Mutating a minibinder against PhoB

A tryptophan stands out on one helix of the binding site on PhoB, the bacterial phosphate regulon transcriptional regulatory protein. The binder is a helical protein of 93 residues. All structures and effects on binding here come from calculation, with no measurement behind them.

Target sequence: MTKPFDNAELLARIEARLRAHPTSPPAPREPLVVHDLTIDWRAAEVRKHGRAVDLSPREFHLLRYFVDHRGATLSRSELLQHVWGYGAGVSTRTVDVHVAWLRRKLEDDPRLPRLITTVHGMGYRFEADGET

Starting binder: QSFDEIVDERIGIALEAAERFLDEQAEEGASDEELAESARQFYAAMAEYIIEMAKSAEQARRLLRRLRRRFEKYFRSSSFNRRFGERLIRAIQ

The two are predicted to dock like this:
């Protein structure tokens, strides 16, 4: 049996990386109102025009990532990494499929999206506040 | 609304998204092989969803057969896919 690394050394290296990038406790998240959506982060609940919208856990995580980065153009690769945990070089259209499902649930007209827009050739963007 | 009906609606939404994506790639000069690969990736993403959500092997098999039939029918009938329909479908097998 070969031991490429001592287990104690491996754990120490992992802990040192975690200390170098300490995780702050997240501030309690107040419900967010954006456009006509109300998002209760603690309850994992979304309302559109005051009516509950049923999101899968993956859809909710994708929406959270978009809202946390609203106004930014997010590549499909970045979304795969951060929402699905996929490594570089994974080829899938699951992001595009889930964006389509989110749009069906959250946009007034999914064919003319105003919340989650396509940035041609680059990815997707959640539009900052409901500015006309 | 039954689970099969919910999944069927989601398949339809995903097919429309796939067609728009493929149309955009074709207009940007994507090759037939690149379009076929993208179509396979949409198909695989929808199949993965069905496998994750199904409550039994029989339900998964039934919905995967429906996915394949709808994928083939949709792309045969679209104006984008008249040139690529049979090649695209064959490429995903």
């Amino acid at each position: 049996m070969t031991k490429p690394f001592d287990n104690a050394e491996l754990l120490a290296r992992i802990e040192a990386r975690l200390r170098a990038h300490p995780t702050s406790p997240p501030a309690p998240r107040e419900p967010l109102v954006v456009h006509d959506l109300t998002i209760d982060w603690r309850a994992a609940e979304v309302r559109k025009h005051g009516r509950a919208v049923d999101l899968s856990p993956r859809e909710f995580h994708l929406l959270r990532y978009f809202v946390d980065h609203r106004g930014a153009t997010l590549s499909r690769s970045e979304l795969l990494q951060h929402v699905w945990g996929y490594g570089a070089g994974v080829s899938t259209r699951t992001v595009d499929v889930h964006v389509a499902w989110l749009r069906r649930k959250l946009e007034d007209d999914p064919r003319l999206p105003r919340l989650i827009t396509t940035v041609h050739g680059m990815g997707y963007r959640f539009e900052a506040d409901g500015e006309t | 609304q039954s689970f099969d009906e919910i999944v069927d609606e989601r398949i339809g939404i995903a097919l429309e998204a796939a067609e728009r994506f493929l149309d955009e790639q074709a207009e940007e000069g994507a090759s037939d092989e690149e379009l076929a690969e993208s179509a396979r990736q949409f198909y695989a993403a929808m199949a993965e969803y069905i496998i994750e959500m199904a409550k039994s092997a029989e339900q998964a098999r039934r919905l995967l057969r429906r996915l394949r039939r709808r994928f083939e029918k949709y792309f045969r009938s679209s104006s984008f896919n008249r040139r690529f329909g049979e090649r695209l479908i064959r490429a995903i097998q």

That tryptophan is PhoB's Trp101, and the binder's Arg10, Ile13 and Tyr49 lie against it. Nearby, the binder's Phe21, Gln41 and Phe42 meet PhoB's Arg93. Every mutation is in the binder, and each mutant is compared with the baseline, the best design so far.

Isoleucine 13 to glutamate, with methionine 46 to histidine, is predicted to be very harmful. Ile13 rests on PhoB's Ala100, Trp101 and Arg104, while Met46 grazes its Val97. The mutant has no reliable bound pose. Polar groups probably suit this greasy surface poorly, though either mutation could be responsible.

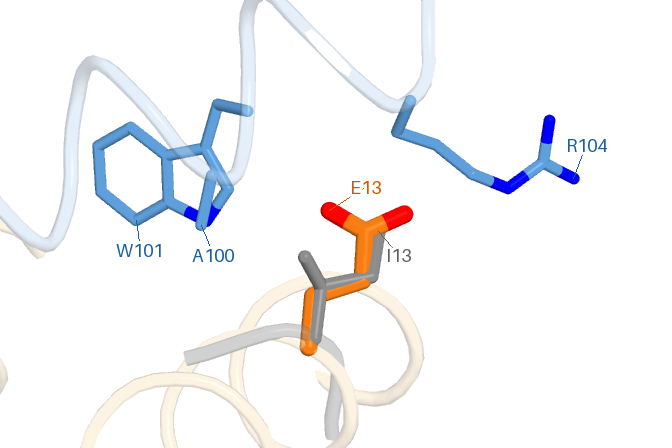
Isoleucine 13 to glutamate, overlaid on the earlier pose by PhoB's Ala100, Trp101 and Arg104, with the old side chain gray, the new one orange and target residues blue. The close-ups each come from a single predicted structure, whose polar contacts are dashed; the text counts only contacts that most of the models share.

Glutamate 9 to alanine and methionine 46 to isoleucine are predicted to be harmless. Position 9 has no lasting contact either way, and Ile46 only brushes PhoB's Val97, as methionine does. The baseline stays.

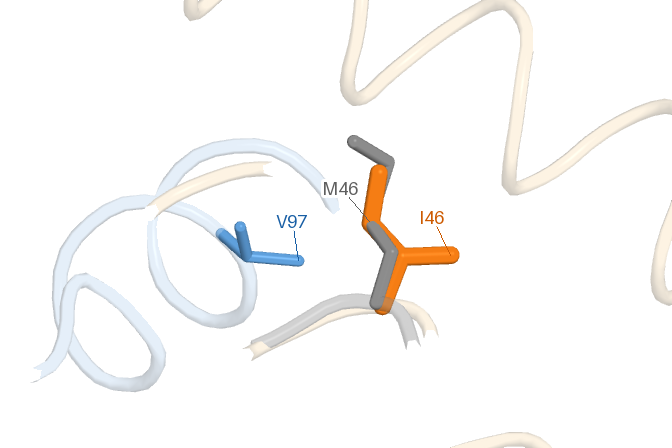
Methionine 46 to isoleucine near PhoB's Val97, with the old binder overlaid on the new pose.

Phenylalanine 21 to serine plus glutamine 25 to glutamate is expected to help. Where Phe21 leans on PhoB's Arg93, Ser21 hydrogen-bonds to it, and position 25, previously free, forms a salt bridge with it. The pose shifts, and the binder's Gln41 gives up its own hydrogen bond to Arg93. Pairing the arginine's charge plausibly outweighs that loss. Both mutations enter the baseline.

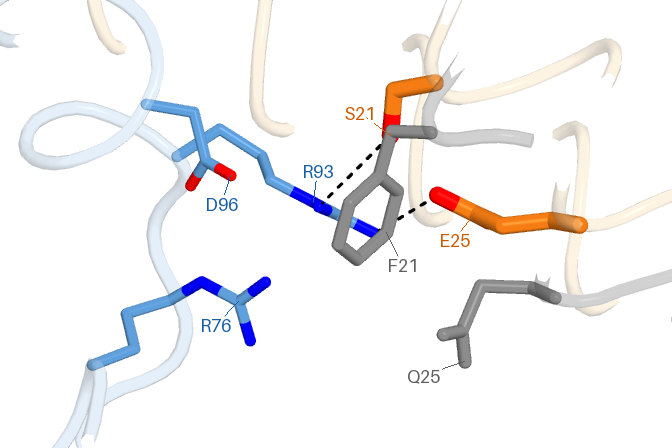
Phenylalanine 21 to serine and glutamine 25 to glutamate, with PhoB's Arg76, Arg93 and Asp96.

With glutamate 25 to isoleucine and glutamate 48 to arginine, the mutant is far less likely to bind, by the model. Ile25 hardly reaches PhoB's Arg93, and the salt bridge is gone. In the shifted pose, position 48 trades a faint touch on PhoB's Tyr86 for packing on its Val90. The lost charge pair is a likely cause, although Arg48 may contribute.

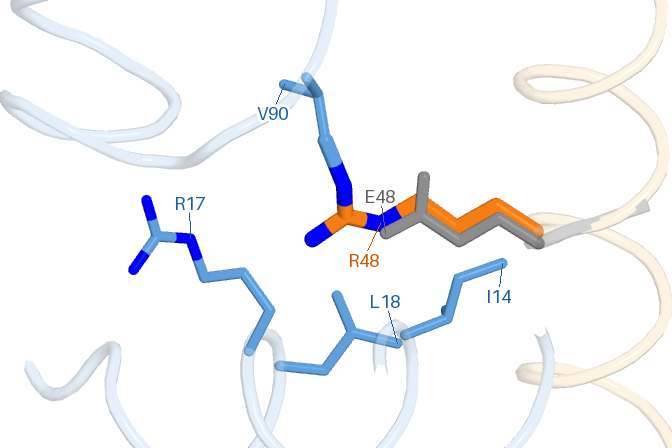
Glutamate 48 to arginine near PhoB's Ile14, Arg17, Leu18 and Val90, with the old binder overlaid on the new pose.

Glutamate 25 to phenylalanine and glutamine 41 to valine are expected to hurt badly. Phe25 only skims PhoB's Ser91 and Arg93. Val41 keeps the target's Thr92 and picks up Thr94, but leaves Ser91 and Arg93, and the binder moves. Both mutants that remove Glu25 fare poorly, suggesting that its charge matters, though neither changes it alone.

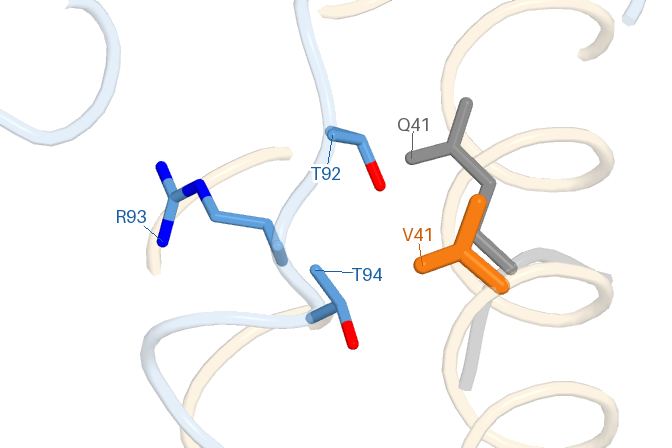
Glutamine 41 to valine by PhoB's Thr92, Arg93 and Thr94, with the old binder overlaid on the new pose.

Phenylalanine 42 to tyrosine with tyrosine 49 to valine is predicted to make little difference. Despite a shift in pose, Tyr42 covers PhoB's Arg93, Asp96 and Val97 as before, and Val49 still reaches its Trp101. Position 49 apparently needs no ring. Neither mutation is kept.

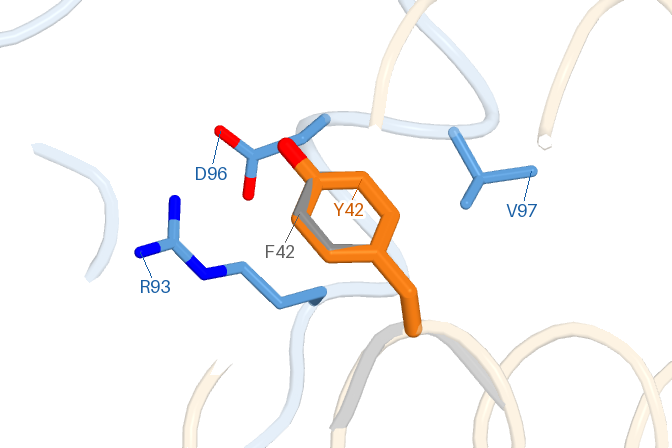
Phenylalanine 42 to tyrosine against PhoB's Arg93, Asp96 and Val97, with the old binder overlaid on the new pose.

Tyrosine 49 to tryptophan and alanine 57 to leucine are expected neither to help nor to hurt. The pose adjusts, the larger ring still sits on PhoB's Trp101, and position 57 stays clear of the target. Extra bulk seems to add nothing, so the baseline stands.

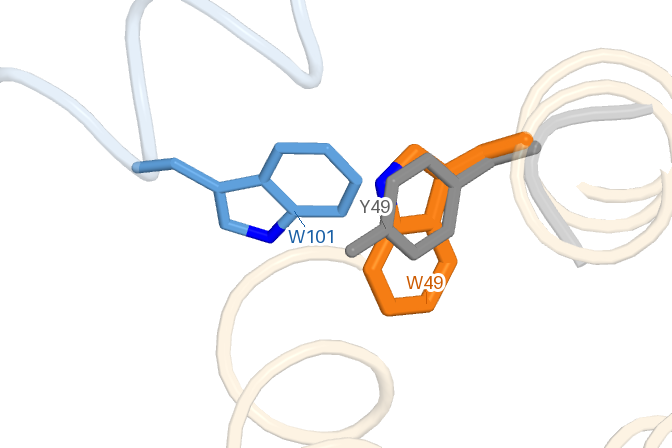
Tyrosine 49 to tryptophan beside PhoB's Trp101, with the old binder overlaid on the new pose.

Serine 38 to histidine plus phenylalanine 42 to leucine is predicted to be harmful. His38 keeps serine's hydrogen bond to PhoB's Arg93 and also leans on it. Leu42 holds Arg93 but loses the target's Asp96 and Val97, and the binder's Ser21 loses its hydrogen bond as the pose moves. Since tyrosine is tolerated at 42, a ring may cover this patch better.

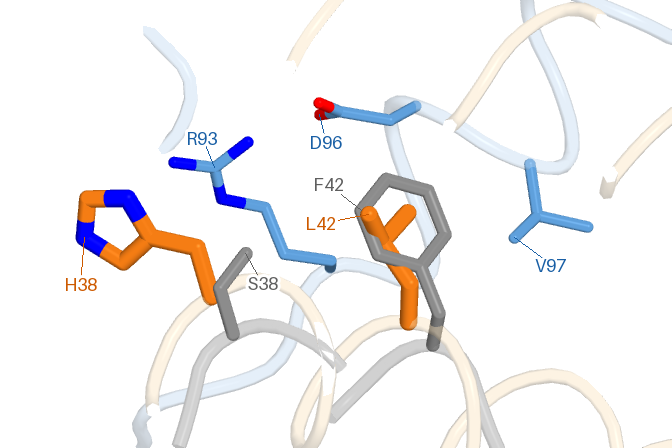
Serine 38 to histidine and phenylalanine 42 to leucine, with PhoB's Arg93, Asp96 and Val97.

Serine 38 to glutamate and alanine 45 to histidine make binding much less likely, by the model. In the baseline, Ser38 bonds to PhoB's Arg93 and Ala45 sits against its Thr94. The mutant finds no dependable pose. Larger side chains may crowd this close approach, even with an acid placed near the arginine.

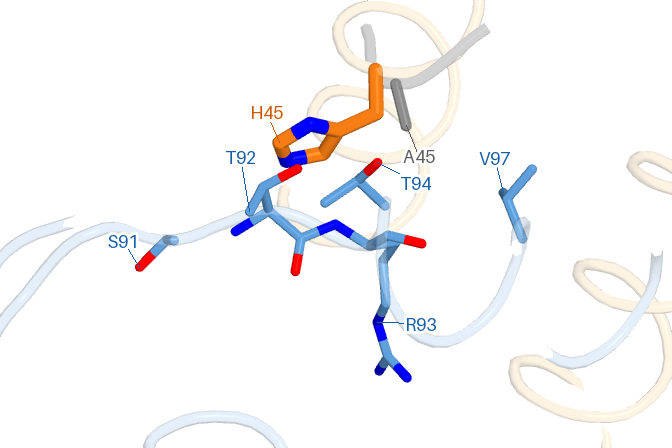
Alanine 45 to histidine, overlaid on the earlier pose by PhoB's Ser91, Thr92, Arg93, Thr94 and Val97.

Alanine 17 to valine with methionine 46 to valine is predicted to be helpful. Val17 packs against PhoB's Ala100, which alanine scarcely reaches, and Val46 keeps the contact that Met46 now makes with its Trp101. As the pose shifts, the binder's Gln41 bonds to the target's Ser91, Ala45 meets Val97, and Met53 meets Pro57. The compact nonpolar pair probably seats the helices more snugly, and both join the baseline.

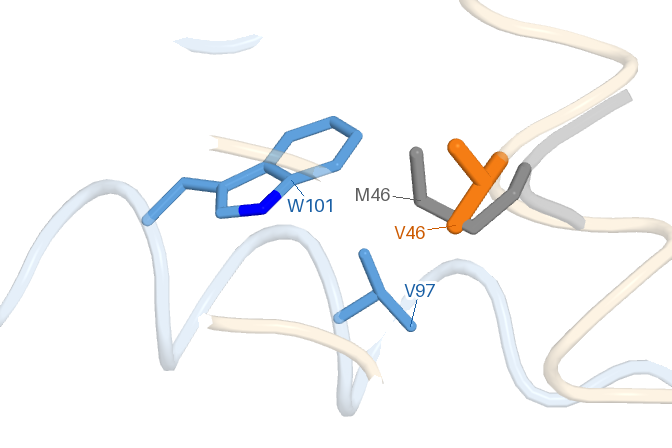
Methionine 46 to valine near PhoB's Val97 and Trp101, with the old binder overlaid on the new pose.

Glutamine 41 to methionine and alanine 45 to arginine are expected to hurt severely. Met41 cannot keep the hydrogen bond to PhoB's Ser91. Arg45 bonds to the target's Thr94 and reaches His98 but leaves Val97. Farther along, the binder's Glu48, Glu52 and Met53 lose PhoB's Tyr86, Arg58 and Pro57, respectively. As with histidine, bulk at 45 may disturb the helix's fit, though Met41 could share the blame.

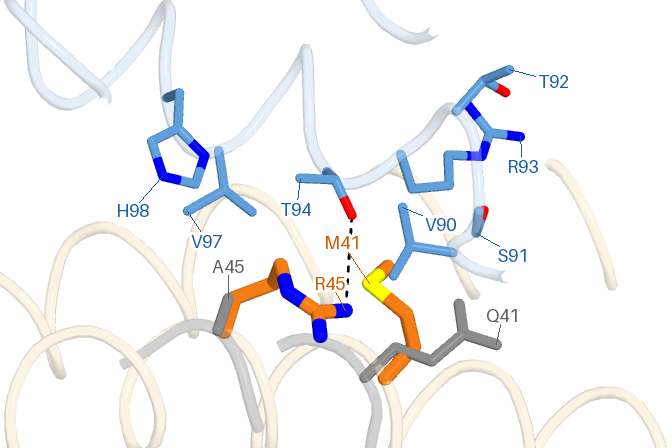
Glutamine 41 to methionine and alanine 45 to arginine, with PhoB's Val90 through Thr94, Val97 and His98.

Glutamate 28 to arginine plus glutamine 41 to glutamate is predicted to be neutral, and is not kept. Position 28 stays out of contact. Glu41, shaped much like glutamine, preserves the bond to PhoB's Ser91 and the packing from there to Arg93.

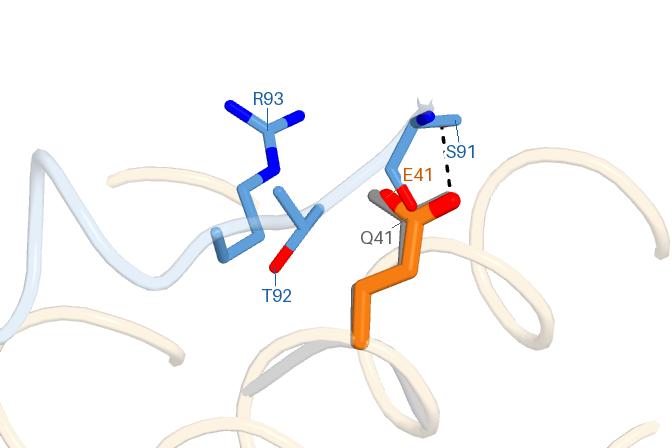
Glutamine 41 to glutamate beside PhoB's Ser91, Thr92 and Arg93.

After arginine 68 to glycine and isoleucine 92 to phenylalanine, the mutant is about as likely to bind, by the model. Gly68 nearly loses PhoB's Phe5, and Phe92 leaves its Pro4. New packing by the binder's Tyr43 and Ala44 on the target's Leu11 and Leu10 may compensate. The baseline is unchanged.

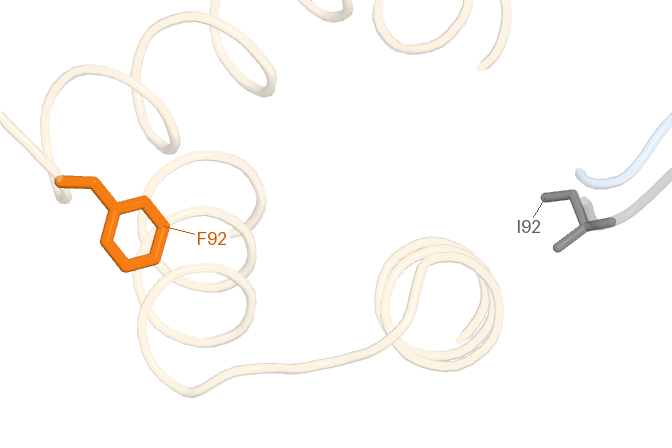
Isoleucine 92 to phenylalanine, with the old binder overlaid on the new pose and no target residue near enough to draw.

Glutamate 48 to tyrosine and glutamate 72 to valine are expected to have little effect. Tyr48 exchanges a hydrogen bond to PhoB's Tyr86 for one to its Arg58, and nestles among its Ile14, Arg17, Leu18, Trp84 and Val90. Val72 stays on the target's Phe5. The contacts do not explain why so much new packing brings no gain, and the pair is dropped.

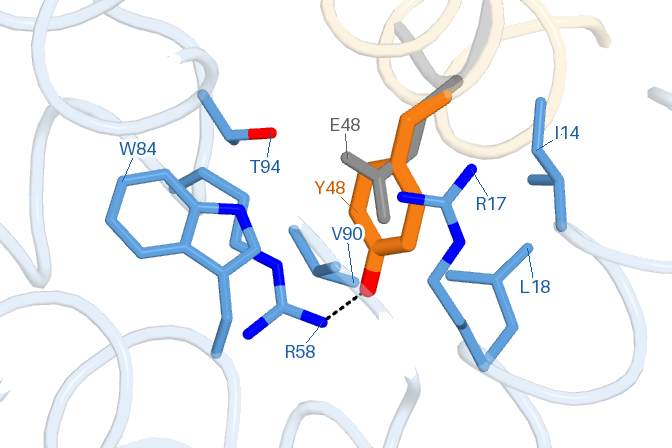
Glutamate 48 to tyrosine among PhoB's Ile14, Arg17, Leu18, Arg58, Trp84, Val90 and Thr94.

Arginine 10 to lysine with alanine 47 to serine is predicted to be harmless, leaving the baseline in place. Lys10 reproduces the salt bridge to PhoB's Glu59 and the packing and backbone hydrogen bond with its Trp101, still near the like charge of its Lys105. Either long basic side chain seems to serve. Position 47 has no stable contact before or after.

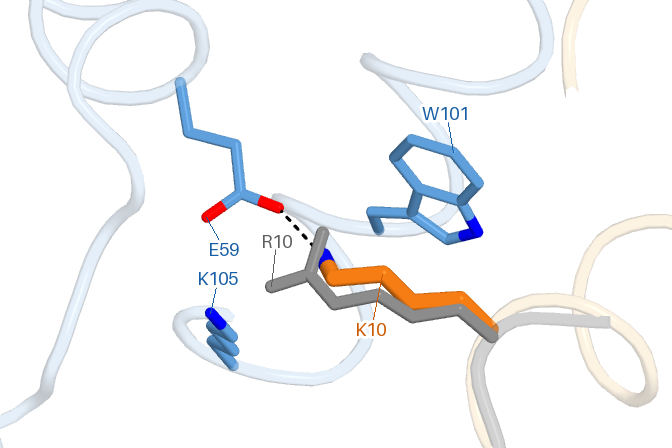
Arginine 10 to lysine with PhoB's Glu59, Trp101 and Lys105.

Arginine 40 to isoleucine and glutamate 72 to aspartate leave binding about as likely, by the model. Position 40 moves from PhoB's Pro4 to its Phe5, while the shorter Asp72 lets go of Phe5. This edge appears forgiving, and neither mutation carries forward.

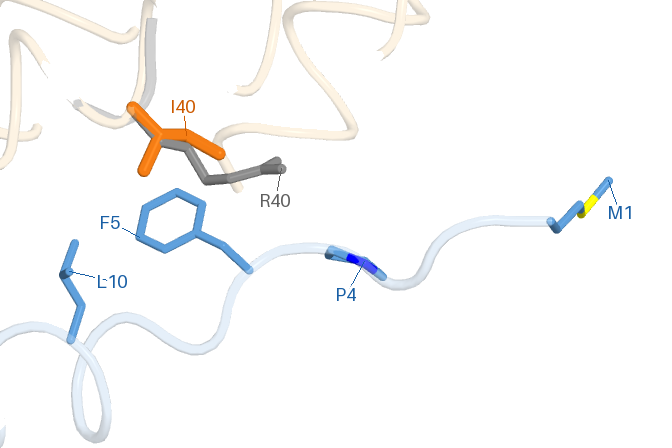
Arginine 40 to isoleucine near PhoB's Met1, Pro4, Phe5 and Leu10.

Alanine 14 to aspartate plus leucine 64 to phenylalanine is predicted to be strongly harmful. Ala14 packs on PhoB's Val97, whereas Asp14 barely meets that residue or Trp101. Phe64 swaps the target's Asn7 and Leu11 for Leu10 and Ile14. The pose shifts, and the binder's Arg10 loses its backbone bond to Trp101. A charge against nonpolar surface is a plausible cause, but the bulkier Phe64 may also matter.

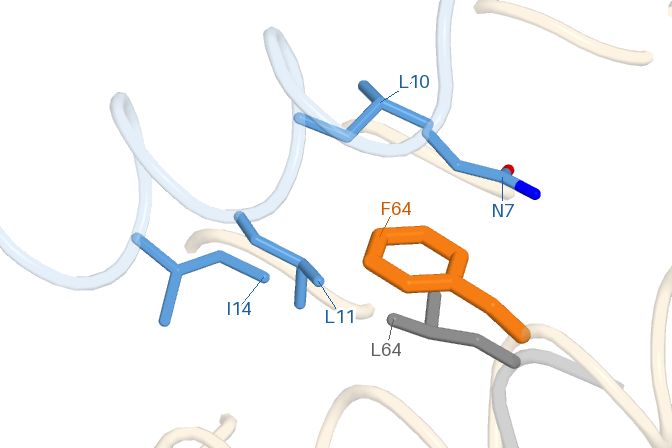
Leucine 64 to phenylalanine by PhoB's Asn7, Leu10, Leu11 and Ile14.

The best design overall carries Ser21, Glu25, Val17 and Val46. It is predicted to bind better than the start, with a confidently modelled interface.

Final binder: QSFDEIVDERIGIALEVAERSLDEEAEEGASDEELAESARQFYAAVAEYIIEMAKSAEQARRLLRRLRRRFEKYFRSSSFNRRFGERLIRAIQ

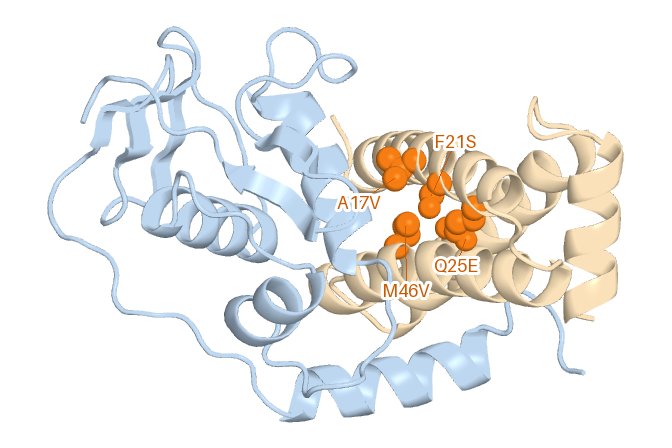
The final complex, with PhoB pale blue, the binder pale orange and side chains that differ from the start as orange spheres.

The predictions favor nonpolar binder residues at 13, 14, 17 and 46, over PhoB's Val97, Ala100 and Trp101, with latitude in size at 49. Around the target's Arg93 they favor glutamate at 25, serine at 21 and 38, an aromatic ring at 42, and glutamine or glutamate at 41. Arginine or lysine at 10 pairs with PhoB's Glu59, while contacts near its Pro4 and Phe5 can vary. Because the mutations come in pairs, individual roles remain inferences, but the changes to avoid appear to be acids at 13 or 14, bulk at 45, and loss of the negative charge at 25.